# A Nanobody Against a Lipocalin-like Protein: A Study in Side-Chain Replacement

The target is a lipocalin-like domain-containing protein from Pseudomonadota, and the binder is a nanobody. Residues are numbered sequentially along each chain.

Target sequence: MTLVGAWLVDETDELALARLGNVLLEFDESGGLRYTIREHDKRQIINLRYRVEGSTIVTDQPSAPQVERTQFSFAEDGVLTLAFGGIPYRFVRAPGS

Starting nanobody sequence: DVQLVESGGGLVHPGGSLRLSCAASGRTASISVMGWFRQAPGKDREFVAAIRLSGGSTYYADSVQGRFTISRDNDKNSVYLQMNSLKPEDTAVYYCAAHEPWLITPHEAGYDYWGRGTQVTVSS

Modelled complex:
């Protein structure tokens, strides 16, 4: 299983939808992470850098000293789980692309 | 925990400007995103703007895009909302909010820390 690719919030995860909304996460092979806020007809992209340390995603922006750490795992059904504040949020691979 | 205190609300004529401030205290190193919501009488609380404290990326509600500017001063653990070209429909209590995930969200359910609010009234 690999993080590389595009991920959407799992529609069955009501808590994740309520808190995060219609977020798209795109991890590339070069350490780029784009996340797209998709609300109605509006889209806004935020670009981050990421690296993987064991079961942790480490993100930052080049202009900022703060480093953010997120635990992740993959379920058998191909679901990506990201934990924020110890709460797991489910993401599924985006169709096609 | 984190405490948020808003200031800068008041009465202003249509077309005027106000600047709101929100000072964070307590466990401020744990928060990654700060933002503003507002609630007019009899209405649901709605998203206004948010900013990532790391890097300063911003996100605005359509109704305020181009008129409001969110900014941060990390040395003072503060964020600001510069509100220009104010309209009567901007009248509301404005709430500062913060959360630990680095993901900006326009959904109030995503924010764990809230201020008490500051009143903004736009009236002739």
């Amino acid at each position: 299983m690999t993080l590389v690719g595009a991920w959407l919030v799992d529609e069955t995860d009501e808590l994740a939808l309520a808190r995060l909304g219609n977020v798209l996460l795109e991890f590339d092979e070069s350490g780029g992470l784009r996340y797209t806020i998709r609300e109605h007809d509006k889209r806004q992209i935020i670009n981050l850098r990421y690296r993987v340390e064991g079961s942790t995603i480490v993100t930052d922006q080049p202009s900022a000293p703060q480093v953010e750490r997120t635990q992740f795992s993959f379920a058998e059904d191909g679901v990506l789980t990201l934990a924020f504040g110890g709460i797991p949020y489910r993401f599924v691979r985006a169709p096609g692309s | 925990d984190v405490q948020l205190v808003e200031s800068g609300g008041g009465l202003v004529h249509p077309g005027g400007s106000l600047r709101l401030s929100c000072a964070a205290s307590g466990r401020t190193a744990s928060i990654s995103v700060m933002g503003w919501f507002r609630q007019a009488p009899g209405k649901d609380r709605e998203f206004v703007a948010a900013i990532r404290l790391s890097g300063g990326s911003t996100y605005y509600a359509d109704s305020v895009q181009g008129r409001f500017t969110i900014s941060r001063d990390n040395d003072k653990n503060s964020v600001y909302l510069q509100m220009n070209s104010l309209k009567p429909e901007d009248t509301a209590v404005y709430y500062c909010a913060a959360h630990e995930p680095w993901l900006i969200t326009p959904h109030e359910a995503g924010y764990d820390y809230w201020g008490r609010g500051t009143q903004v009234t736009v009236s002739s």

Structures and outcomes alike are computer predictions, the outcomes resting on a model's own scoring of the interface; nothing here was measured.

## Trial 1: Ser32 to Arg, Ala109 to Glu

Ser32, in CDR1, barely reached the target's Glu68. Ala109, in CDR3, lay against the target's Ala18. The interaction made by the Arg32/Glu109 variant was predicted to gain strength over the starting design, and it became the current lead. Arg32 now packed on Glu68, while Glu109 kept the contact with Ala18. Opposite charges at Arg32 and Glu68 probably suit each other, but the two mutations were not separated.

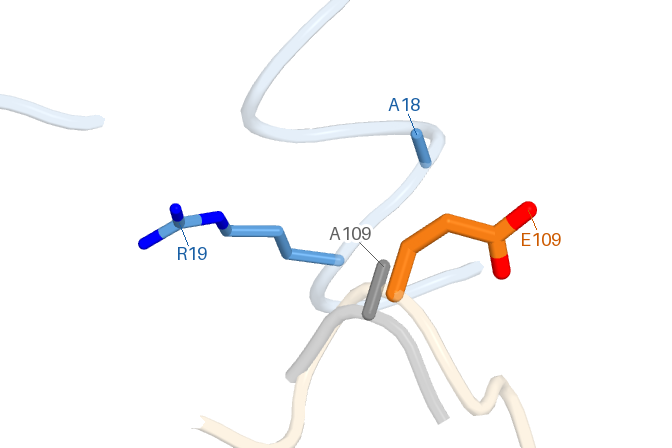
Ala109 to Glu in the binder (old side chain gray, new one orange), with the target's Ala18 and Arg19 in blue. Only one of the repeated predictions is pictured each time, with dashes for its possible hydrogen bonds; a bond that most other predictions lack is treated as absent in the text.

## Trial 2: Pro101 to Gln, Leu103 to Tyr, His107 to Lys

All three positions lie in CDR3. Pro101 packed on the target's Phe84; Leu103 on its Leu20, Tyr35 and Phe84; and His107 both packed on and hydrogen-bonded to its Glu39. The triple variant's affinity was predicted to stay about level with the current lead, which was retained. Gln101 added a side-chain hydrogen bond to the backbone of Gly85, and Tyr103 kept all of Leu103's contacts. Lys107 left Glu39 for Ala18, Arg19 and Gly21. The gains and losses may roughly have cancelled.

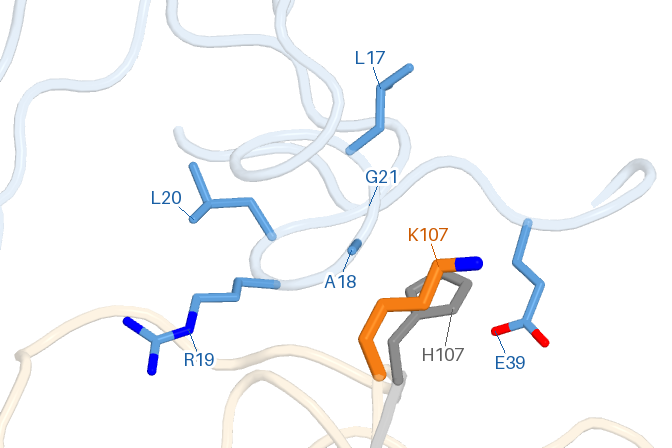
His107 to Lys in the binder, with the target's Leu17, Ala18, Arg19, Leu20, Gly21 and Glu39.

## Trial 3: Leu103 to Tyr, Ile104 to Leu

Leu103 touched the target's Leu20, Tyr35 and Phe84. Its CDR3 neighbor Ile104 packed on Ile37 and made a backbone hydrogen bond to Tyr35. Carrying both mutations, the modelled complex appeared about as stable as the current lead, which stayed in place. Tyr103 held the same three contacts; Leu104 kept the backbone bond but packed on Ile46 instead of Ile37. Both replacements still offered nonpolar surface to a largely nonpolar area, which may be why little changed.

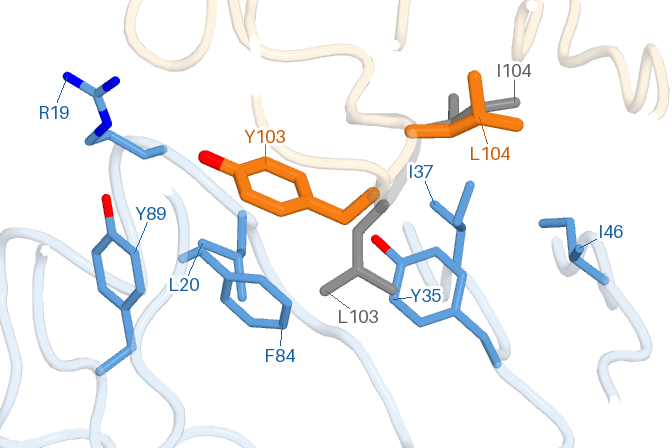
Leu103 to Tyr and Ile104 to Leu in the binder, with the target's Arg19, Leu20, Tyr35, Ile37, Ile46, Phe84 and Tyr89.

## Trial 4: Ser57 to Gly, Tyr59 to Phe, Leu103 to Gly

In CDR2, Ser57 packed on the target's Ile46, and Tyr59 on its Ile37, Lys42 and Gln44. Leu103 filled its place beside Leu20, Tyr35 and Phe84. The interaction made by this variant was predicted to lose a great deal of strength against the current lead, which was kept. Gly57 had no steady contact, Phe59 held only Lys42, and Gly103 made only glancing contacts. Trp102 also lost Leu48 and Glu68. Removing two side chains probably cost packing, though the share of each mutation is unknown.

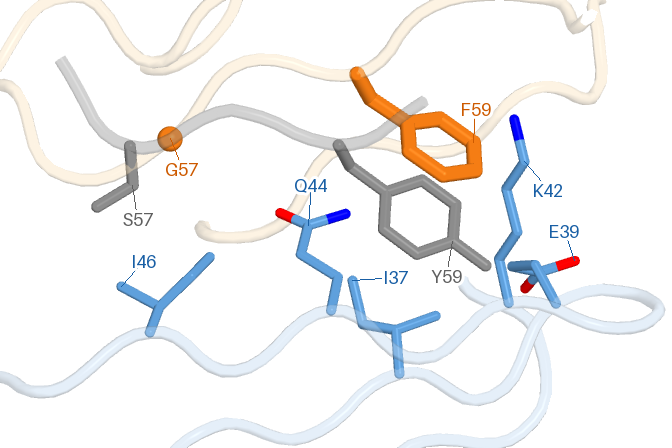
Tyr59 to Phe and Ser57 to Gly in the binder, with the target's Ile37, Glu39, Lys42, Gln44 and Ile46.

## Trial 5: Trp102 to Gln, Leu103 to Met, Ile104 to Glu

These are three consecutive CDR3 residues. Trp102 packed on the target's Leu33, Tyr35, Leu48, Thr59, Glu68 and Phe84 and hydrogen-bonded to Thr70. Leu103 packed on Leu20, Tyr35 and Phe84, and Ile104 on Ile37. The variant's affinity was predicted to sink far below the current lead, which went forward unchanged. The model could not place the new side chains reliably, so their contacts cannot be read. Putting polar Gln and charged Glu where nonpolar groups had been is a likely cause.

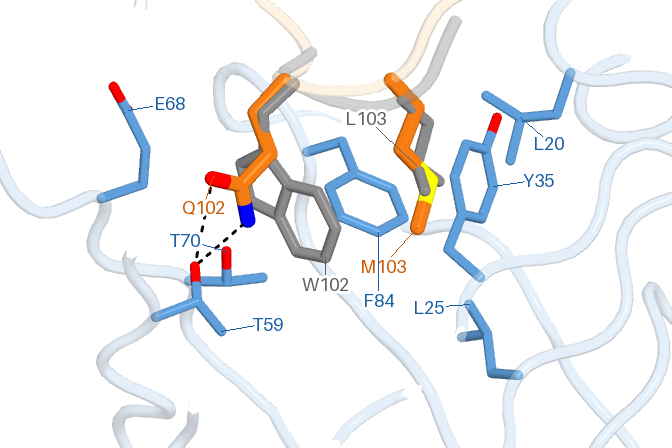
Trp102 to Gln and Leu103 to Met in the binder, with the target's Leu20, Leu25, Tyr35, Thr59, Glu68, Thr70 and Phe84.

## Trial 6: Gly55 to Lys, Tyr59 to Phe

Gly55, in CDR2, only brushed the target's Gln61, Ser63 and Ala64. Tyr59 packed on Ile37, Lys42 and Gln44. Carrying both mutations, the complex was predicted to be less stable than the current lead, which remained. Lys55 packed on the target's Asp60, Arg52 gained a salt bridge to that same residue, and Phe59 kept all three of Tyr59's contacts. The contacts therefore do not explain the loss.

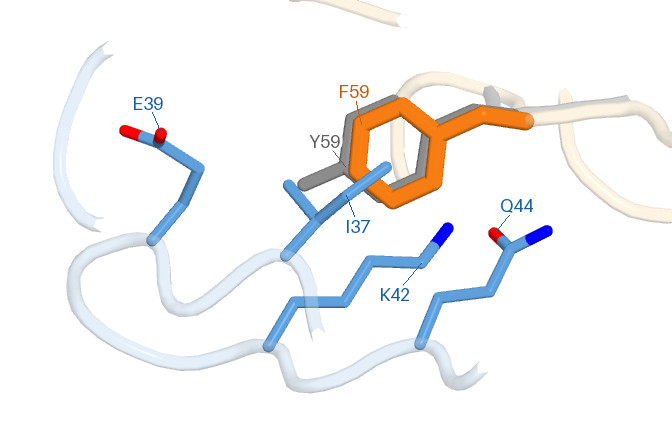
Tyr59 to Phe in the binder, with the target's Ile37, Glu39, Lys42 and Gln44.

## Trial 7: Ser57 to Lys, Glu100 to Asn, Leu103 to Ala

Ser57 packed on the target's Ile46, Glu100 in CDR3 barely met Gly85, and Leu103 held Leu20, Tyr35 and Phe84. The interaction made by this variant was predicted to be far weaker than the current lead's, so the lead stood. No reliable placement emerged for the new residues. Shortening Leu103 to Ala may have removed needed nonpolar surface, but the three changes cannot be told apart.

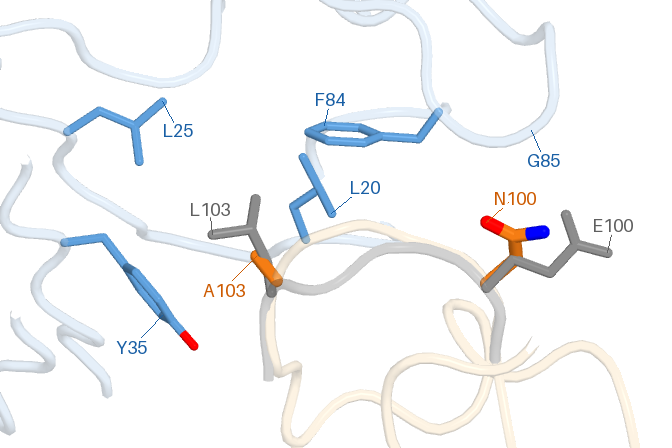
Leu103 to Ala and Glu100 to Asn in the binder, laid onto the earlier design's pose, with the target's Leu20, Leu25, Tyr35, Phe84 and Gly85.

## Trial 8: Ser57 to Asp, Leu103 to Tyr, Ile104 to Leu

The CDR3 pair from Trial 3 returned, now joined by a mutation at Ser57, which packed on the target's Ile46. Leu103 still touched Leu20, Tyr35 and Phe84, and Ile104 still packed on Ile37. The variant's affinity was predicted to rise above the current lead, and it became the new lead. Asp57 stayed on Ile46, Tyr103 kept its predecessor's contacts, and Leu104 packed on both Ile37 and Ile46. Since the CDR3 pair alone had been level on the same background, Asp57 appears to make the difference, though its contacts do not show how.

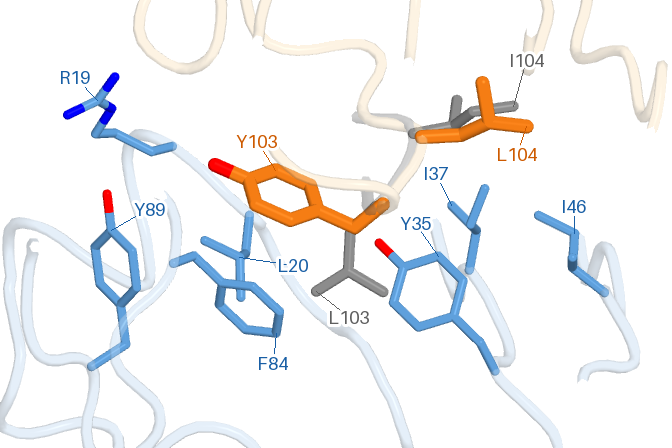
Leu103 to Tyr and Ile104 to Leu in the binder, with the target's Arg19, Leu20, Tyr35, Ile37, Ile46, Phe84 and Tyr89.

## Trial 9: Arg52 to Val, Tyr59 to Trp

Arg52, in CDR2, packed on the target's Ile46, hydrogen-bonded to Gln61 and formed a salt bridge with Glu68. Tyr59 packed on Ile37, Lys42 and Gln44. Carrying both mutations, the complex was predicted to be far less stable than the current lead, which was retained. Val52 barely touched Gln61; Trp59 kept Ile37 and Gln44 but exchanged Lys42 for Glu39. Val cannot replace Arg's charge or hydrogen bonding, a probable part of the loss.

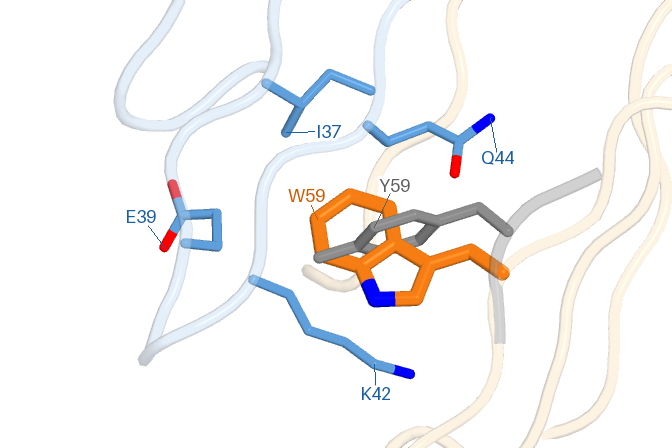
Tyr59 to Trp in the binder, with the target's Ile37, Glu39, Lys42 and Gln44.

## Trial 10: Pro101 to Gln, His107 to Lys

Both mutations had appeared in Trial 2, on an earlier background. Pro101 packed on the target's Phe84, and His107 packed on and hydrogen-bonded to Glu39. The interaction made by the Gln101/Lys107 variant was predicted to gain strength over the current lead, and it took over as lead. Gln101 stayed on Phe84 and added a side-chain hydrogen bond to the backbone of Gly85. Lys107 again moved to Ala18, Arg19 and Gly21. Arg52 lost its salt bridge to Glu68, so the gain was not free. The added polar bond at Gln101 may have helped, but the pair was not separated.

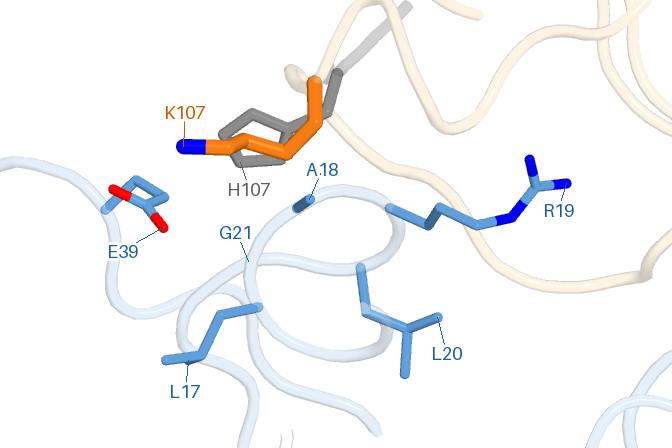
His107 to Lys in the binder, with the target's Leu17, Ala18, Arg19, Leu20, Gly21 and Glu39.

## Trial 11: Asp57 to Ser, Tyr103 to Leu

This trial restored the starting residues at two positions. Asp57 packed on the target's Ile46 and hydrogen-bonded to Gln61; Tyr103 lay on Leu20, Tyr35 and Phe84. The variant's affinity was predicted to fall far below the current lead, which was kept. Ser57 and Leu103 reproduced those contacts, but Gln101 lost its bond to Gly85 and Thr105 its bond to the backbone of Leu20. These losses elsewhere may contribute; the contacts at the mutated positions do not explain the size of the drop.

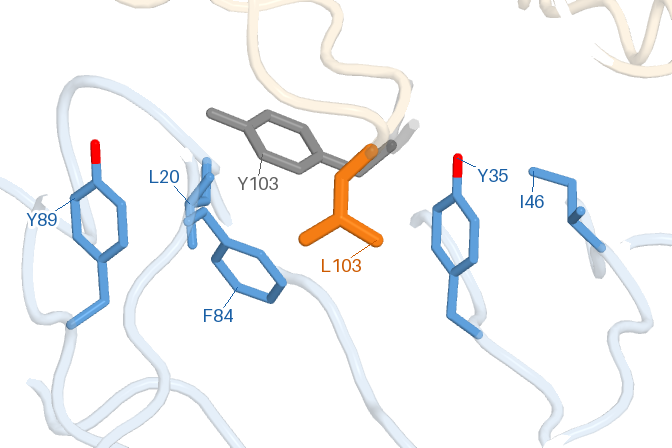
Tyr103 to Leu in the binder, with the target's Leu20, Tyr35, Ile46, Phe84 and Tyr89.

## Trial 12: Ser54 to Arg, Tyr103 to Gly, Pro106 to Asn

Ser54, in CDR2, hydrogen-bonded to the backbone of the target's Ala64 and packed on Gln66. Tyr103 held Leu20, Tyr35 and Phe84, and Pro106 in CDR3 packed on Ile37 and Glu39. Carrying all three mutations, the complex was predicted to be less stable than the current lead, which stayed. Arg54 made several new contacts, including a salt bridge with Glu68. Gly103, however, barely touched Tyr35, and Asn106 kept only Glu39. New polar contacts probably did not repay the lost packing.

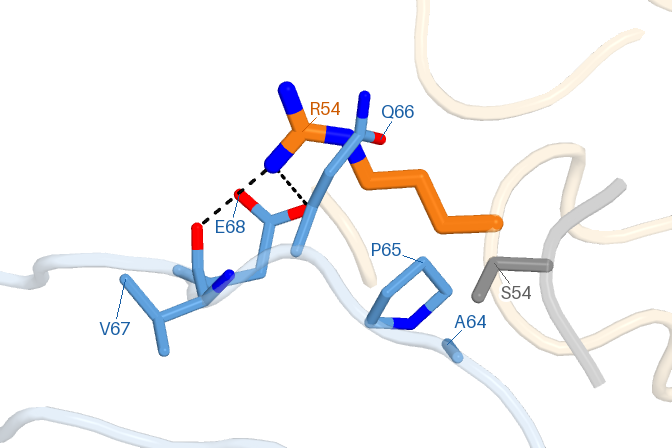
Ser54 to Arg in the binder, with the target's Ala64, Pro65, Gln66, Val67 and Glu68.

## Trial 13: Tyr59 to Phe, Tyr103 to Arg, Asp112 to Glu

Tyr59 packed on the target's Ile37 and Gln44, Tyr103 on Leu20, Tyr35 and Phe84, and Asp112 in CDR3 barely met Arg19. The interaction made by this variant was predicted to be much weaker than the current lead's, and the lead was unchanged. Phe59 and Arg103 kept the old contacts, while Glu112 had no steady one. A charged Arg among Leu20, Tyr35 and Phe84 is a plausible cause, though not an isolated one.

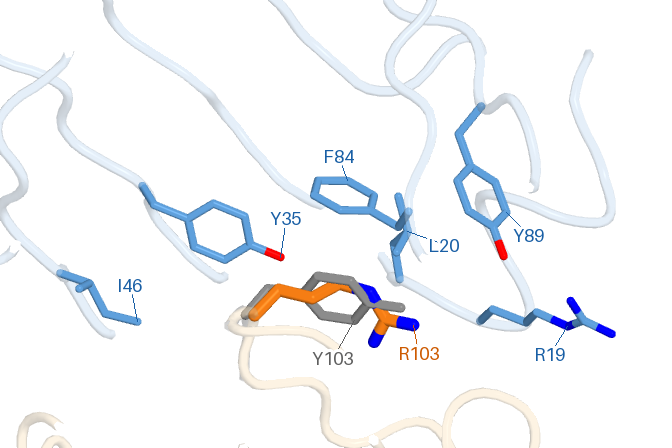
Tyr103 to Arg in the binder, with the target's Arg19, Leu20, Tyr35, Ile46, Phe84 and Tyr89.

## Trial 14: Ser54 to Leu, Pro106 to Trp, Gly110 to Leu

Ser54 bonded to the backbone of the target's Ala64 and packed on Gln66. Pro106 packed on Ile37 and Glu39, and Gly110, in CDR3, grazed Ala18 and Arg19. The variant's affinity was predicted to sink far below the current lead, which was carried on. None of the new side chains could be placed with confidence. The added bulk at 106 and 110 may not fit, but without a reliable placement this cannot be settled.

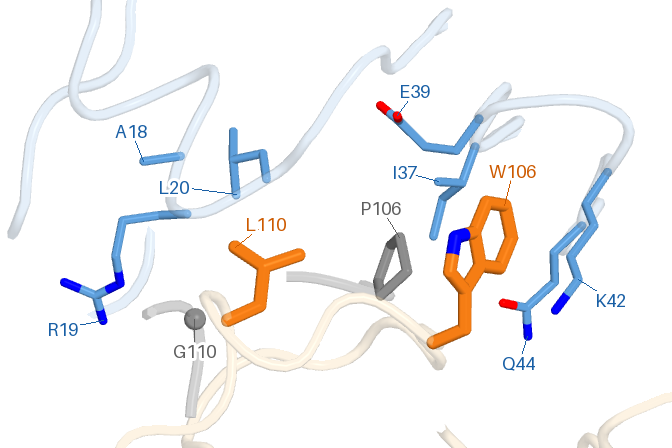
Pro106 to Trp and Gly110 to Leu in the binder, with the target's Ala18, Arg19, Leu20, Ile37, Glu39, Lys42 and Gln44.

## Trial 15: Tyr103 to His, Lys107 to Arg

Tyr103 packed on the target's Leu20, Tyr35 and Phe84; Lys107 on Ala18, Arg19 and Gly21. Carrying both mutations, the complex was predicted to be far less stable than the current lead, which held its place. His103 kept all three contacts. Arg107 kept Gly21 and gained a salt bridge with Glu39 and a hydrogen bond to the backbone of Leu17. On contacts alone this looks no poorer, so the loss remains unexplained.

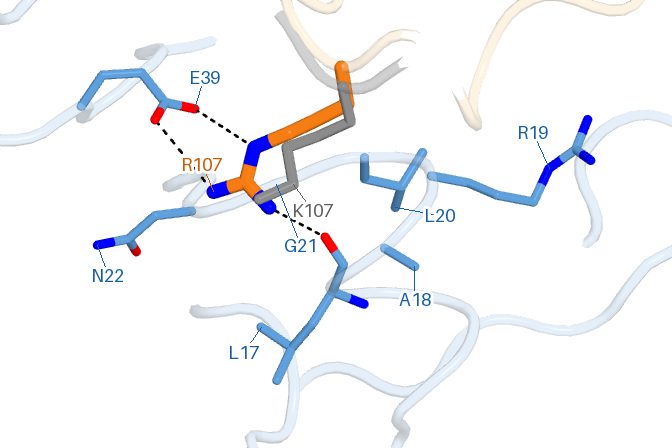
Lys107 to Arg in the binder, with the target's Leu17, Ala18, Arg19, Leu20, Gly21, Asn22 and Glu39.

## Trial 16: Arg52 to Ile, Asp112 to Thr

Arg52 packed on the target's Ile46 and hydrogen-bonded to Gln61, while Asp112 barely touched Arg19. The interaction made by this variant was predicted to lose much of its strength against the current lead, which was retained. Ile52 only grazed Ile46 and Gln61, and Thr112 had no steady contact. Ile's side chain cannot form the hydrogen bond that Arg52 made, which probably matters here.

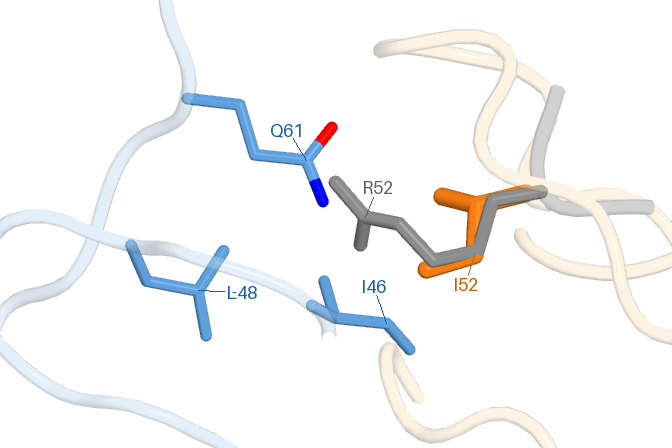
Arg52 to Ile in the binder, with the target's Ile46, Leu48 and Gln61.

## Trial 17: Thr58 to Ser, Tyr103 to Trp

Thr58, in CDR2, barely met the target's Gln44; Tyr103 packed on Leu20, Tyr35 and Phe84. The variant's affinity was predicted to stay about level with the current lead, which was not replaced. Ser58 had no steady contact, Trp103 kept all three of Tyr103's, and the binder's Asp62 gained a hydrogen bond to His40. One large aromatic side chain probably substituted adequately for another.

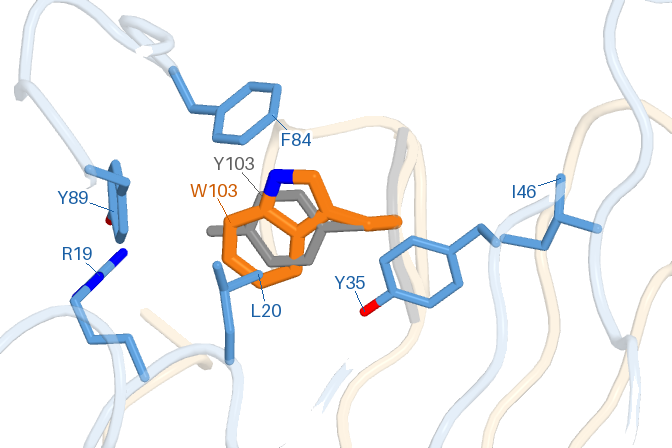
Tyr103 to Trp in the binder, with the target's Arg19, Leu20, Tyr35, Ile46, Phe84 and Tyr89.

## Trial 18: Thr105 to Met, Lys107 to Ser

Thr105, in CDR3, packed on the target's Leu20 and used its side chain to hydrogen-bond to the backbone of Arg19 and Leu20. Lys107 packed on Ala18, Arg19 and Gly21. Carrying both mutations, the complex was predicted to be far less stable than the current lead, which remained. Neither new residue could be placed reliably. Met cannot supply Thr's hydroxyl, a possible cause, but Lys107 changed as well.

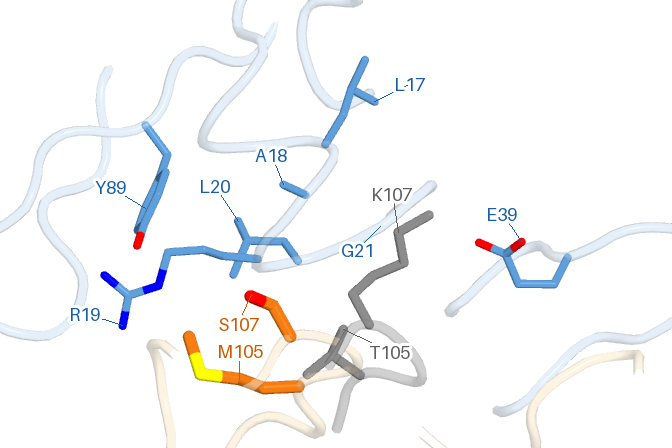
Thr105 to Met and Lys107 to Ser in the binder, with the target's Leu17, Ala18, Arg19, Leu20, Gly21, Glu39 and Tyr89.

## Trial 19: Ser54 to Leu, Pro106 to Thr, Glu109 to Val

Ser54 bonded to the backbone of the target's Ala64 and packed on Gln66, Pro106 packed on Ile37 and Glu39, and Glu109 packed on Ala18. The interaction made by this variant was predicted to keep about the strength of the current lead, which stayed in place. Leu54 packed on Ala64 and Gln66, Thr106 hydrogen-bonded to Glu39, and Val109 made a backbone hydrogen bond to Arg19. New contacts may have offset the lost ones.

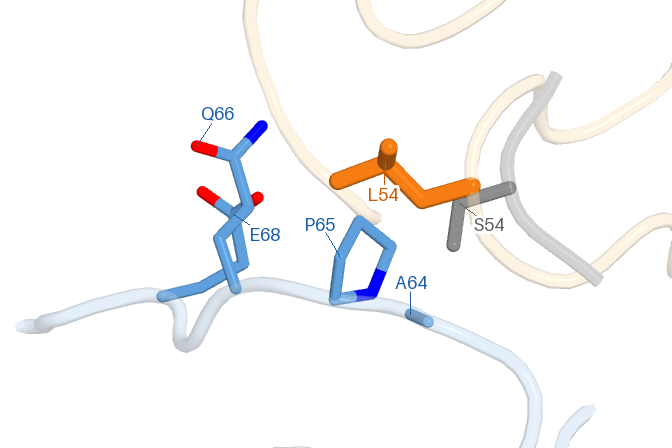
Ser54 to Leu in the binder, with the target's Ala64, Pro65, Gln66 and Glu68.

## The final design

The best design overall was the lead set in Trial 10, predicted to bind far better than the starting nanobody. It carries Arg32, Asp57, Gln101, Tyr103, Leu104, Lys107 and Glu109.

Final nanobody sequence: DVQLVESGGGLVHPGGSLRLSCAASGRTASIRVMGWFRQAPGKDREFVAAIRLSGGDTYYADSVQGRFTISRDNDKNSVYLQMNSLKPEDTAVYYCAAHEQWYLTPKEEGYDYWGRGTQVTVSS

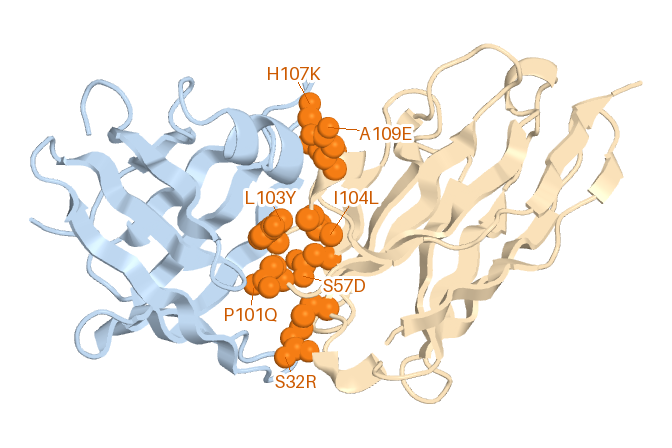
The whole final complex, target pale blue and binder pale orange, with the side chains that differ from the start shown as orange spheres.

## What this target wants from a binder

The predictions favor a CDR3 that presents nonpolar and aromatic surface to the target's Leu20, Tyr35, Ile46, Leu48 and Phe84. Trp102 and residue 103 carry much of that contact. At 103, Tyr and Trp performed alike. Leu matched Tyr on the early background, but fell far behind when restored together with Ser57. Gly, Ala, Met, Arg and His at 103 appeared only in weaker variants, always with other mutations. At 104, Ile and Leu both served; Glu appeared only in a much weaker combination.

Around this center, polar groups seem to need good placement. Arg52 is best kept: both nonpolar replacements, Val and Ile, accompanied large predicted losses. Asp57 has the clearest individual support, although its contacts do not reveal why. Arg32 faces Glu68 with a suitable charge, and Gln101 can bond to the backbone of Gly85, but each arrived with a partner. Thr105 and Lys107 also merit keeping, since changes there came with large losses, though never singly.

Some positions look more tolerant. Ser54 to Leu, Pro106 to Thr and Glu109 to Val were level together, as was Thr58 to Ser alongside Trp103. Tyr59 is the cautious choice, because Phe and Trp appeared only in weaker combinations.

The predictions advise against emptying position 103, placing charge in the nonpolar center, or adding bulk at 106 and 110 together. They also caution against counting contacts alone: several variants kept or gained them and still fell behind.